# Reshaping a minibinder for a Tsukamurella DUF4440 protein

The target is a DUF4440 domain-containing protein from Tsukamurella.

Target sequence: MADNAFDREFPEILGDGAPADRAAIIEFVAEVLEAQRIGSVPRVRTLFRDDAVWTTAHGRRLHGRAAIDGFLARTVRGSMQRGGAQYRVERILFVRPDVAAVSVRVRALGSDGAPLPGAPDSAPLYVLSKDDGAWRIVAAQSTAVFDDPAARQSRAG

Starting binder sequence: GLTPADNRVFDELEAIARRHRNPTMERAVKSMRRALAARGGDRRLLRDLRIAIINHFLFFFGREVAEEADRLFGQL

Predicted structure:
Amino acid sequence: MADNAFDREFPEILGDGAPADRAAIIEFVAEVLEAQRIGSVPRVRTLFRDDAVWTTAHGRRLHGRAAIDGFLARTVRGSMQRGGAQYRVERILFVRPDVAAVSVRVRALGSDGAPLPGAPDSAPLYVLSKDDGAWRIVAAQSTAVFDDPAARQSRAG
Amino acid sequence: GLTPADNRVFDELEAIARRHRNPTMERAVKSMRRALAARGGDRRLLRDLRIAIINHFLFFFGREVAEEADRLFGQL
């Protein structure tokens, strides 16, 4: 009974954002994940604004399109098959009507379609800006989430 | 329980993450290793974890390191 919020709820919306922009941001996140899944460097590149900053999971800052392009050329053009993922847009905080902080949770799936045991969730944070009618990433932070089995057992008890 | 061969491969994968000074990746590999051990070294799970680890190495370290990881898994 406690699990429906993860898979079925619309994101928590904070701040003054238009309903069309809420929908556009949800679709933008879907495109981010699809471009990454298929490894399309051109599609991934178009998601970032020229001056965007991407902080990788190990703390390296990729400042600007040239640095991001160089990183993508080394990492996205693999021939290796990606597994499926389940995701949810958890929260959209409209800092301004045209600037949003977007919290996403991503869960890796195994070949059987179930959550992959031992794989940590990803909890990226995106800062998006709407320019000329299009949302783009101005800052991105990738984060791994690790469960603590001992803490989980304590709460269950 | 993992086999000695499984343990050797995971030891090397964790060492790759340490050499690249990425404690987040090292923790992820350790977590997946523990999950595999808890399930008796299930070969279907190992196959799925191989894909996940290689993809993580690709995105964090690049193609050459991901290919190194793939070769290690190929020993199993």

Every structure and effect described here is a computed prediction, and none has been checked by experiment.

## Binder helices 2 and 3

What does p.Ala35Trp, in helix 2 of the binder, do to the starting design?

Result: Predicted affinity decreases sharply against the baseline, meaning the best design so far. Binder Ala35 rests against target Pro117, whereas the tryptophan variant has no reliable binding pose. The large indole ring probably does not fit where a methyl group sat.

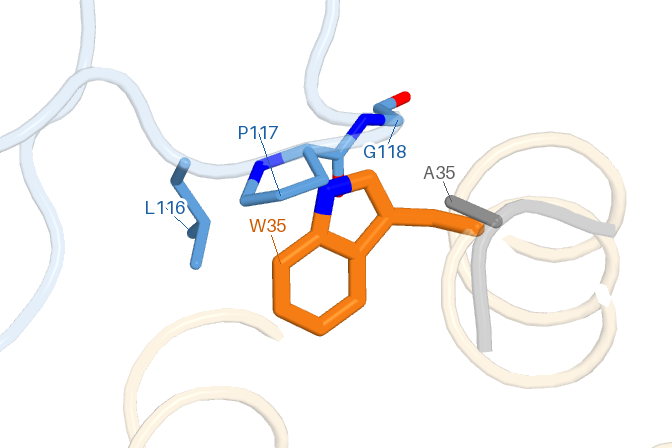
The p.Ala35Trp variant laid onto the baseline pose, with the old side chain gray, the new one orange and target Leu116, Pro117 and Gly118 blue. Dashes in these pictures mark polar contacts in a single prediction; the description keeps to bonds found in a majority of the models.

How does p.Asp48Glu/p.Asn55Met, a pair in helix 3, compare?

Result: Predicted affinity is lower. Binder Asp48 lies against target Gly110 and Ser111, hydrogen bonding to the serine's backbone and side chain. The longer glutamate keeps those bonds but leaves Gly110. Binder Met55 gains contact with target Met80, and binder Phe59 with target Trp54, yet this added packing does not compensate.

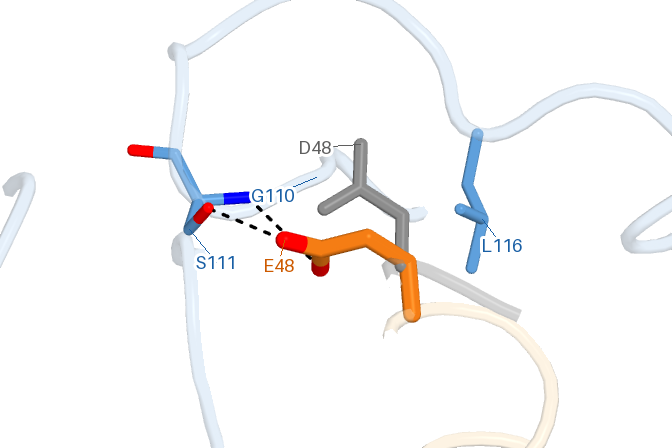
The p.Asp48Glu mutation beside target Gly110, Ser111 and Leu116.

What happens with p.Asp48Leu/p.Phe61Ile, also in helix 3?

Result: The calculation strongly disfavors this variant and cannot place it reliably. Leucine's side chain cannot hydrogen bond to target Ser111. Binder Phe61 has no consistent target contact, so position 48 is the likelier cause.

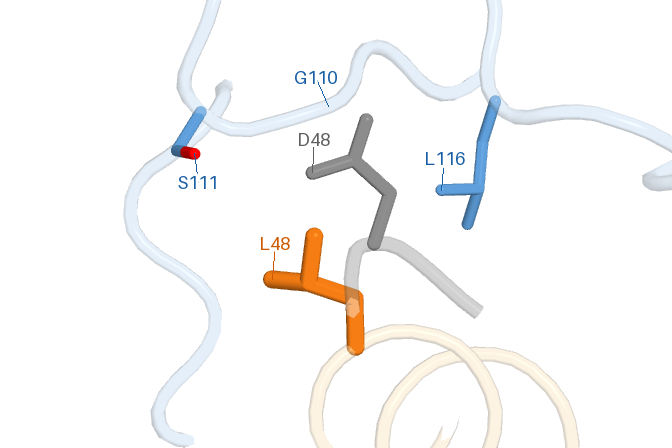
The p.Asp48Leu mutation with target Gly110, Ser111 and Leu116.

How does p.Arg27Leu/p.Met32Asn/p.Ile51Ser, spanning both helices, fare?

Result: Predicted affinity decreases. Binder Leu27 still meets target Phe146, and position 51 stays at the fringe. Binder Asn32 trades methionine's packing against target Gly118 and Ala119 for a hydrogen bond to the Gly118 backbone. That may be a poor exchange, since a polar group must shed water to form such a bond.

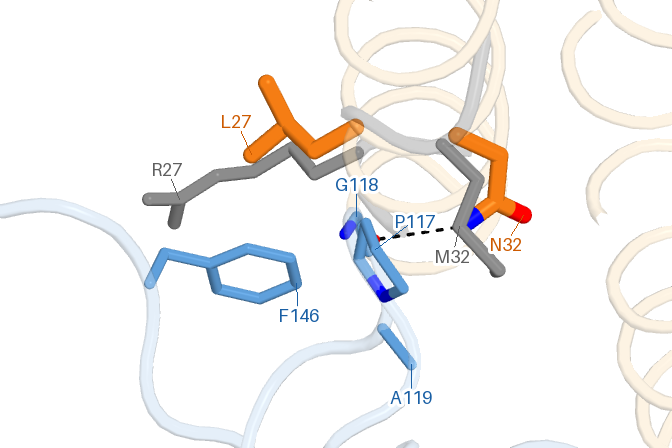
The p.Met32Asn and p.Arg27Leu mutations with target Pro117, Gly118, Ala119 and Phe146.

What is the effect of p.Ala35Tyr/p.Phe59Tyr/p.Gly62Thr?

Result: Predicted affinity is far lower, and no dependable pose emerges. In the baseline, binder Phe59 touches target Thr75, while binder Gly62 sits in a loop without a steady partner. Crowding at position 35 is a plausible cause, as with tryptophan, although the other mutations may contribute.

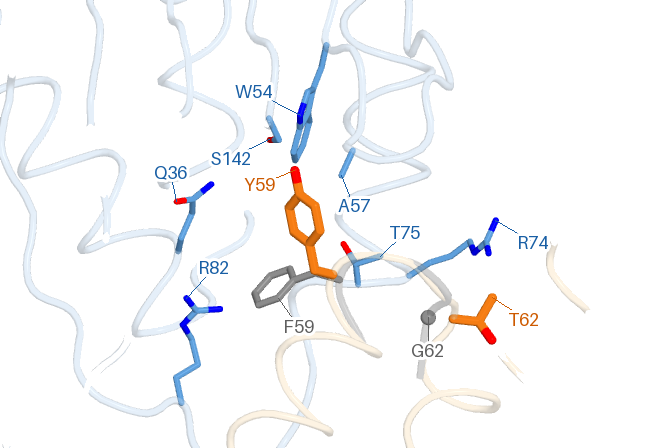
The p.Phe59Tyr and p.Gly62Thr mutations laid onto the baseline pose, with target residues including Trp54, Ala57, Arg74 and Thr75.

## Around target Phe146, Met80 and Ser111

What does p.Thr24Trp/p.Ile54Val/p.Phe59Glu do?

Result: Predicted affinity increases, and this variant becomes the baseline. In helix 2, binder Trp24 keeps threonine's contact with target Phe146 and also reaches Pro120 and Ala144. In helix 3, binder Val54 loses steady contact with target Met80, and binder Glu59 gives up target Thr75, only grazing Ala57, His58 and Phe71. Broader nonpolar packing at position 24 could explain the gain, but no mutation is tested alone.

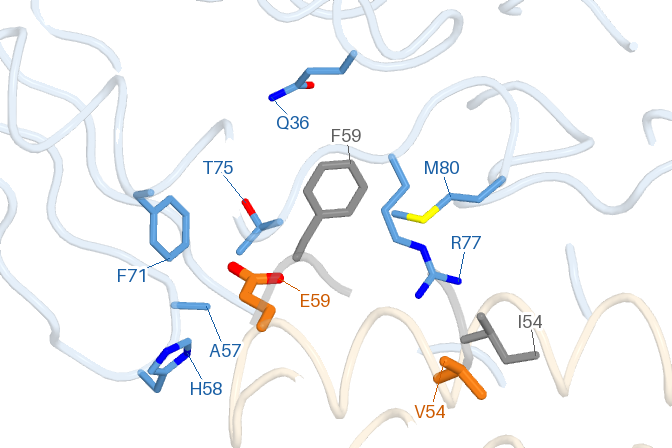
The p.Phe59Glu and p.Ile54Val mutations with target residues including Ala57, His58, Phe71, Thr75 and Met80.

How does p.Ala35Thr/p.Asn55Leu compare with this baseline?

Result: It is strongly disfavored by the calculation. Binder Thr35 retains target Pro117 and adds Gly118, while position 55 goes from brushing target Arg77, Met80 and Gln81 to brushing Gly78 and Ser79. These contacts do not explain so large a loss.

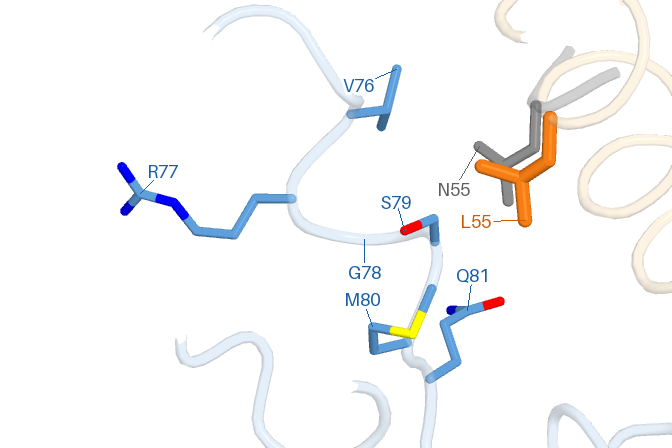
The p.Asn55Leu mutation beside the target loop from Val76 to Gln81.

What follows from p.Arg44Tyr/p.Asp48Tyr in helix 3?

Result: Predicted affinity decreases steeply, leaving the pose uncertain. The pair replaces binder Arg44, which lies against target Asp112, and the aspartate that bonds to target Ser111. Bulky aromatic rings are probably a poor match for this polar patch.

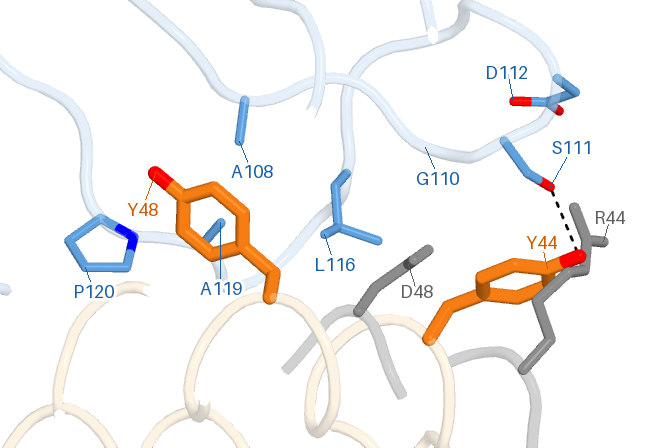
The p.Asp48Tyr and p.Arg44Tyr mutations with target residues including Gly110, Ser111, Asp112 and Leu116.

## Target His58 and the Pro117 loop

What does p.Phe60Ala, late in helix 3, change?

Result: Predicted affinity is higher, and the mutation is carried forward. Binder Phe60 contacts target Ala57 and His58, while alanine keeps only His58. This mutation stands alone, so the gain belongs to it. Perhaps the ring crowds this loop and a methyl group lets the helix settle more comfortably.

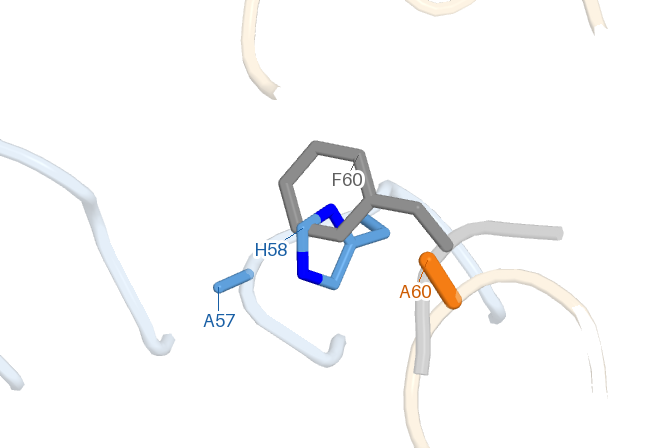
The p.Phe60Ala mutation next to target Ala57 and His58.

How does p.Asn22Ser/p.Met32Thr fare?

Result: The calculation disfavors the pair. Binder Asn22, in a loop, hydrogen bonds to target His58, and serine loses that link. Binder Thr32 only skims target Gly118, where methionine covers both Gly118 and Ala119. Both replacements may simply be too short.

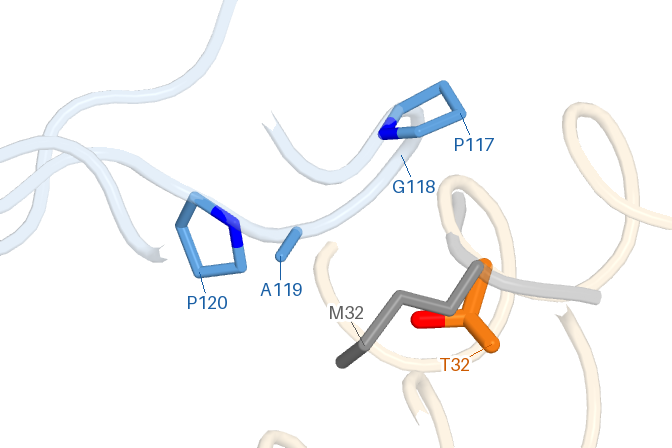
The p.Met32Thr mutation beside target Pro117, Gly118, Ala119 and Pro120.

What happens with p.Trp24Ile/p.Arg39Leu, at opposite ends of helix 2?

Result: The variant is favored by the calculation and becomes the baseline. Binder Trp24 by now contacts only target Phe146, whereas isoleucine touches both Phe146 and His58. Binder Leu39 keeps arginine's contact with target Pro117, offering the ring a nonpolar partner.

Elsewhere, binder Asn22 gains a hydrogen bond to the backbone of target His58, and binder His56 now packs against and hydrogen bonds to that same residue. The smaller side chain at 24 may let these neighbors close in, though the credit cannot be divided between the mutations.

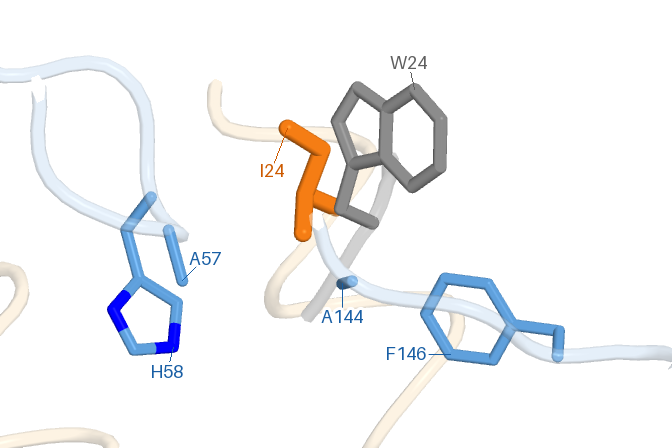
The p.Trp24Ile mutation among target Ala57, His58, Ala144 and Phe146.

## The target stretch from Gly110 to Pro117

What is the effect of p.Leu49Met/p.Glu67Ile, in helices 3 and 4?

Result: Predicted affinity decreases. Binder Leu49 sits against target Leu116, but methionine only grazes Leu116 and Pro117. Binder position 67 loses its faint contact with target Met80, although binder Ile51 gains packing on Met80 and binder Asn55 bonds to its backbone. Losing the fit between the leucines may outweigh those additions.

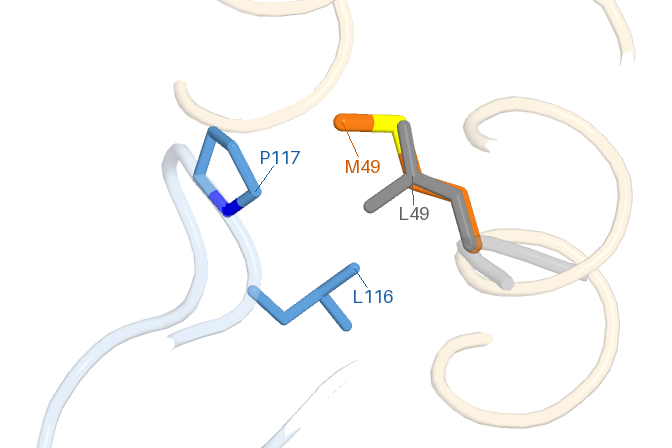
The p.Leu49Met mutation with target Leu116 and Pro117.

How does p.Met25Tyr/p.Ala35Asn/p.Asp48Asn compare?

Result: Predicted affinity is much lower, with no trustworthy pose. In the baseline, binder Met25 hardly reaches target His58, while binder Ala35 and Asp48 engage target Pro117 and Ser111, respectively. Any of the three mutations could contribute.

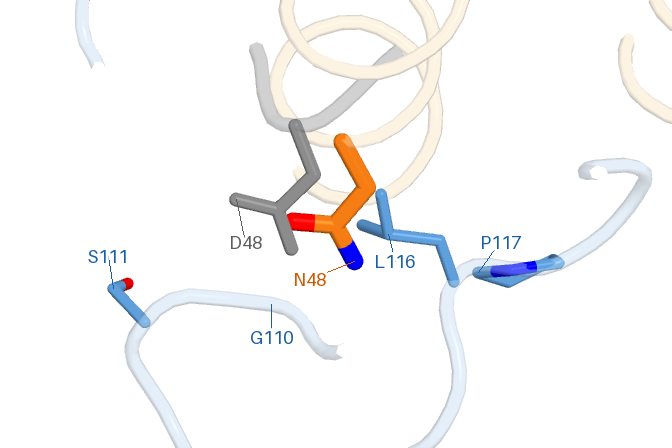
The p.Asp48Asn mutation of the triple variant, with target Gly110, Ser111, Leu116 and Pro117.

What does p.Asp48Asn do on its own?

Result: Predicted affinity decreases sharply. Binder Asn48 loses target Gly110 and the hydrogen bonds to Ser111, resting against Leu116 instead. Asparagine is about the size of aspartate, but it is neutral and replaces an accepting oxygen with a donor group. The site therefore appears to prefer a carboxylate, which fits with glutamate preserving the bonds earlier.

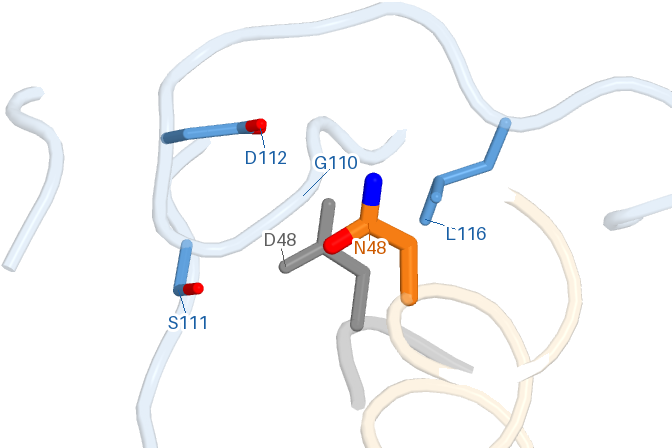
The lone p.Asp48Asn mutation with target Gly110, Ser111, Asp112 and Leu116.

## The surface around target Arg77

How does p.Glu59Tyr, in helix 3, fare?

Result: It is disfavored by the calculation. In the current baseline, binder Glu59 forms a salt bridge with target Arg77. Tyrosine instead lies against target Phe71 and Thr75, and binder Ile51 loses its contact with target Gln81. The charge pair seems to be worth more here than aromatic packing.

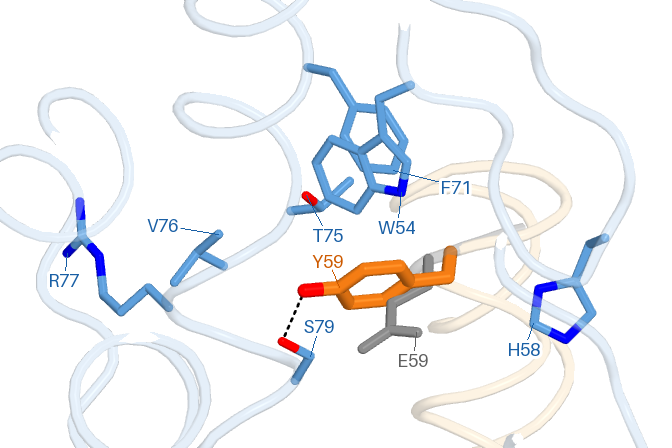
The p.Glu59Tyr mutation with target residues including Phe71, Thr75 and Arg77.

What follows from p.Arg27Pro/p.Asn55Leu/p.Leu58Phe?

Result: Predicted affinity is far lower. Binder Pro27 still touches target Phe146, but proline tends to disrupt helices. Binder Leu55 cannot make asparagine's hydrogen bonds to target Arg77 and the Gln81 backbone. Binder Phe58 keeps target Thr75 and exchanges Arg77 for Phe71 and Arg74, while the backbone hydrogen bond to target Arg60 moves from binder Ala60 to Phe58. Helix strain and lost polar bonds are both plausible causes.

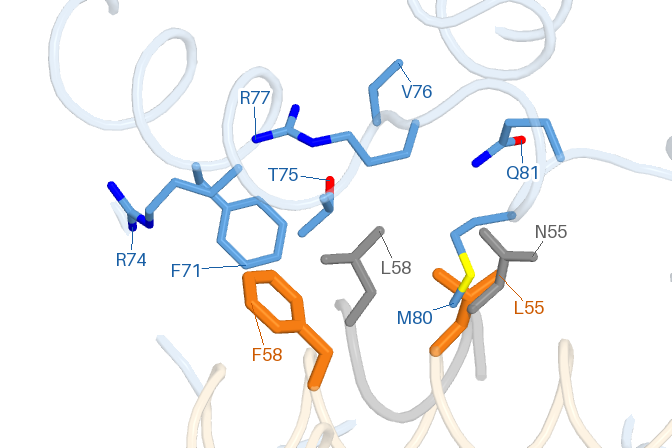
The p.Leu58Phe and p.Asn55Leu mutations with target residues including Phe71, Arg74, Thr75, Arg77 and Gln81.

## The whole interface

The best design overall is the baseline reached with p.Trp24Ile/p.Arg39Leu. It differs from the start by p.Thr24Ile/p.Arg39Leu/p.Ile54Val/p.Phe59Glu/p.Phe60Ala. Its predicted affinity is far higher, and its interface is modelled with confidence.

Final binder sequence: GLTPADNRVFDELEAIARRHRNPIMERAVKSMRRALAALGGDRRLLRDLRIAIVNHFLEAFGREVAEEADRLFGQL

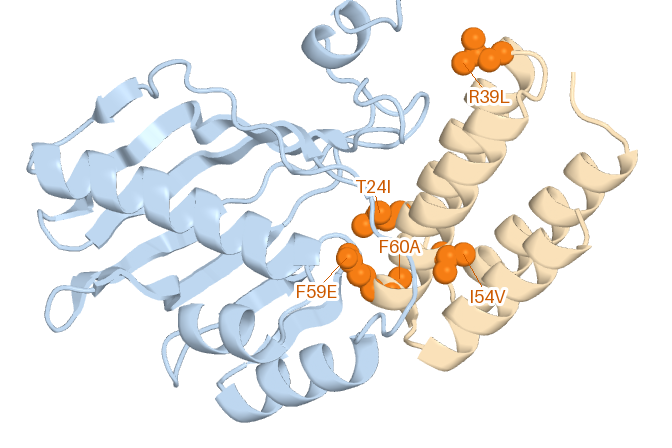
The whole final complex, with the target pale blue, the binder pale orange and side chains that differ from the start as orange spheres.

Along the target's stretch from Gly110 to Pro120, the predictions most clearly favor an aspartate at binder position 48, bonded to target Ser111, and a small alanine at 35, against target Pro117. Nonpolar binder side chains surround them: Leu49 on target Leu116, Leu39 and Leu45 on target Pro117, and Met32 on target Gly118 and Ala119. The support for these is less direct, since none is varied alone.

Around target His58 and Phe146, the favored binder has a medium-sized hydrophobic residue at 24, a small one at 60, and hydrogen bonding partners in Asn22 and His56. Facing target Arg77, it offers a negative charge from Glu59, a polar amide from Asn55 and packing from Leu58.

Single mutations argue against tryptophan at binder position 35, a neutral amide at 48, tyrosine at 59 and phenylalanine at 60. Combined mutations also suggest avoiding other replacements at 35 and 48, shorter polar residues at 32, nonpolar residues at 55 and proline within helix 2. Overall, the predictions favor well-placed polar bonds and side chains sized to their sites over added bulk.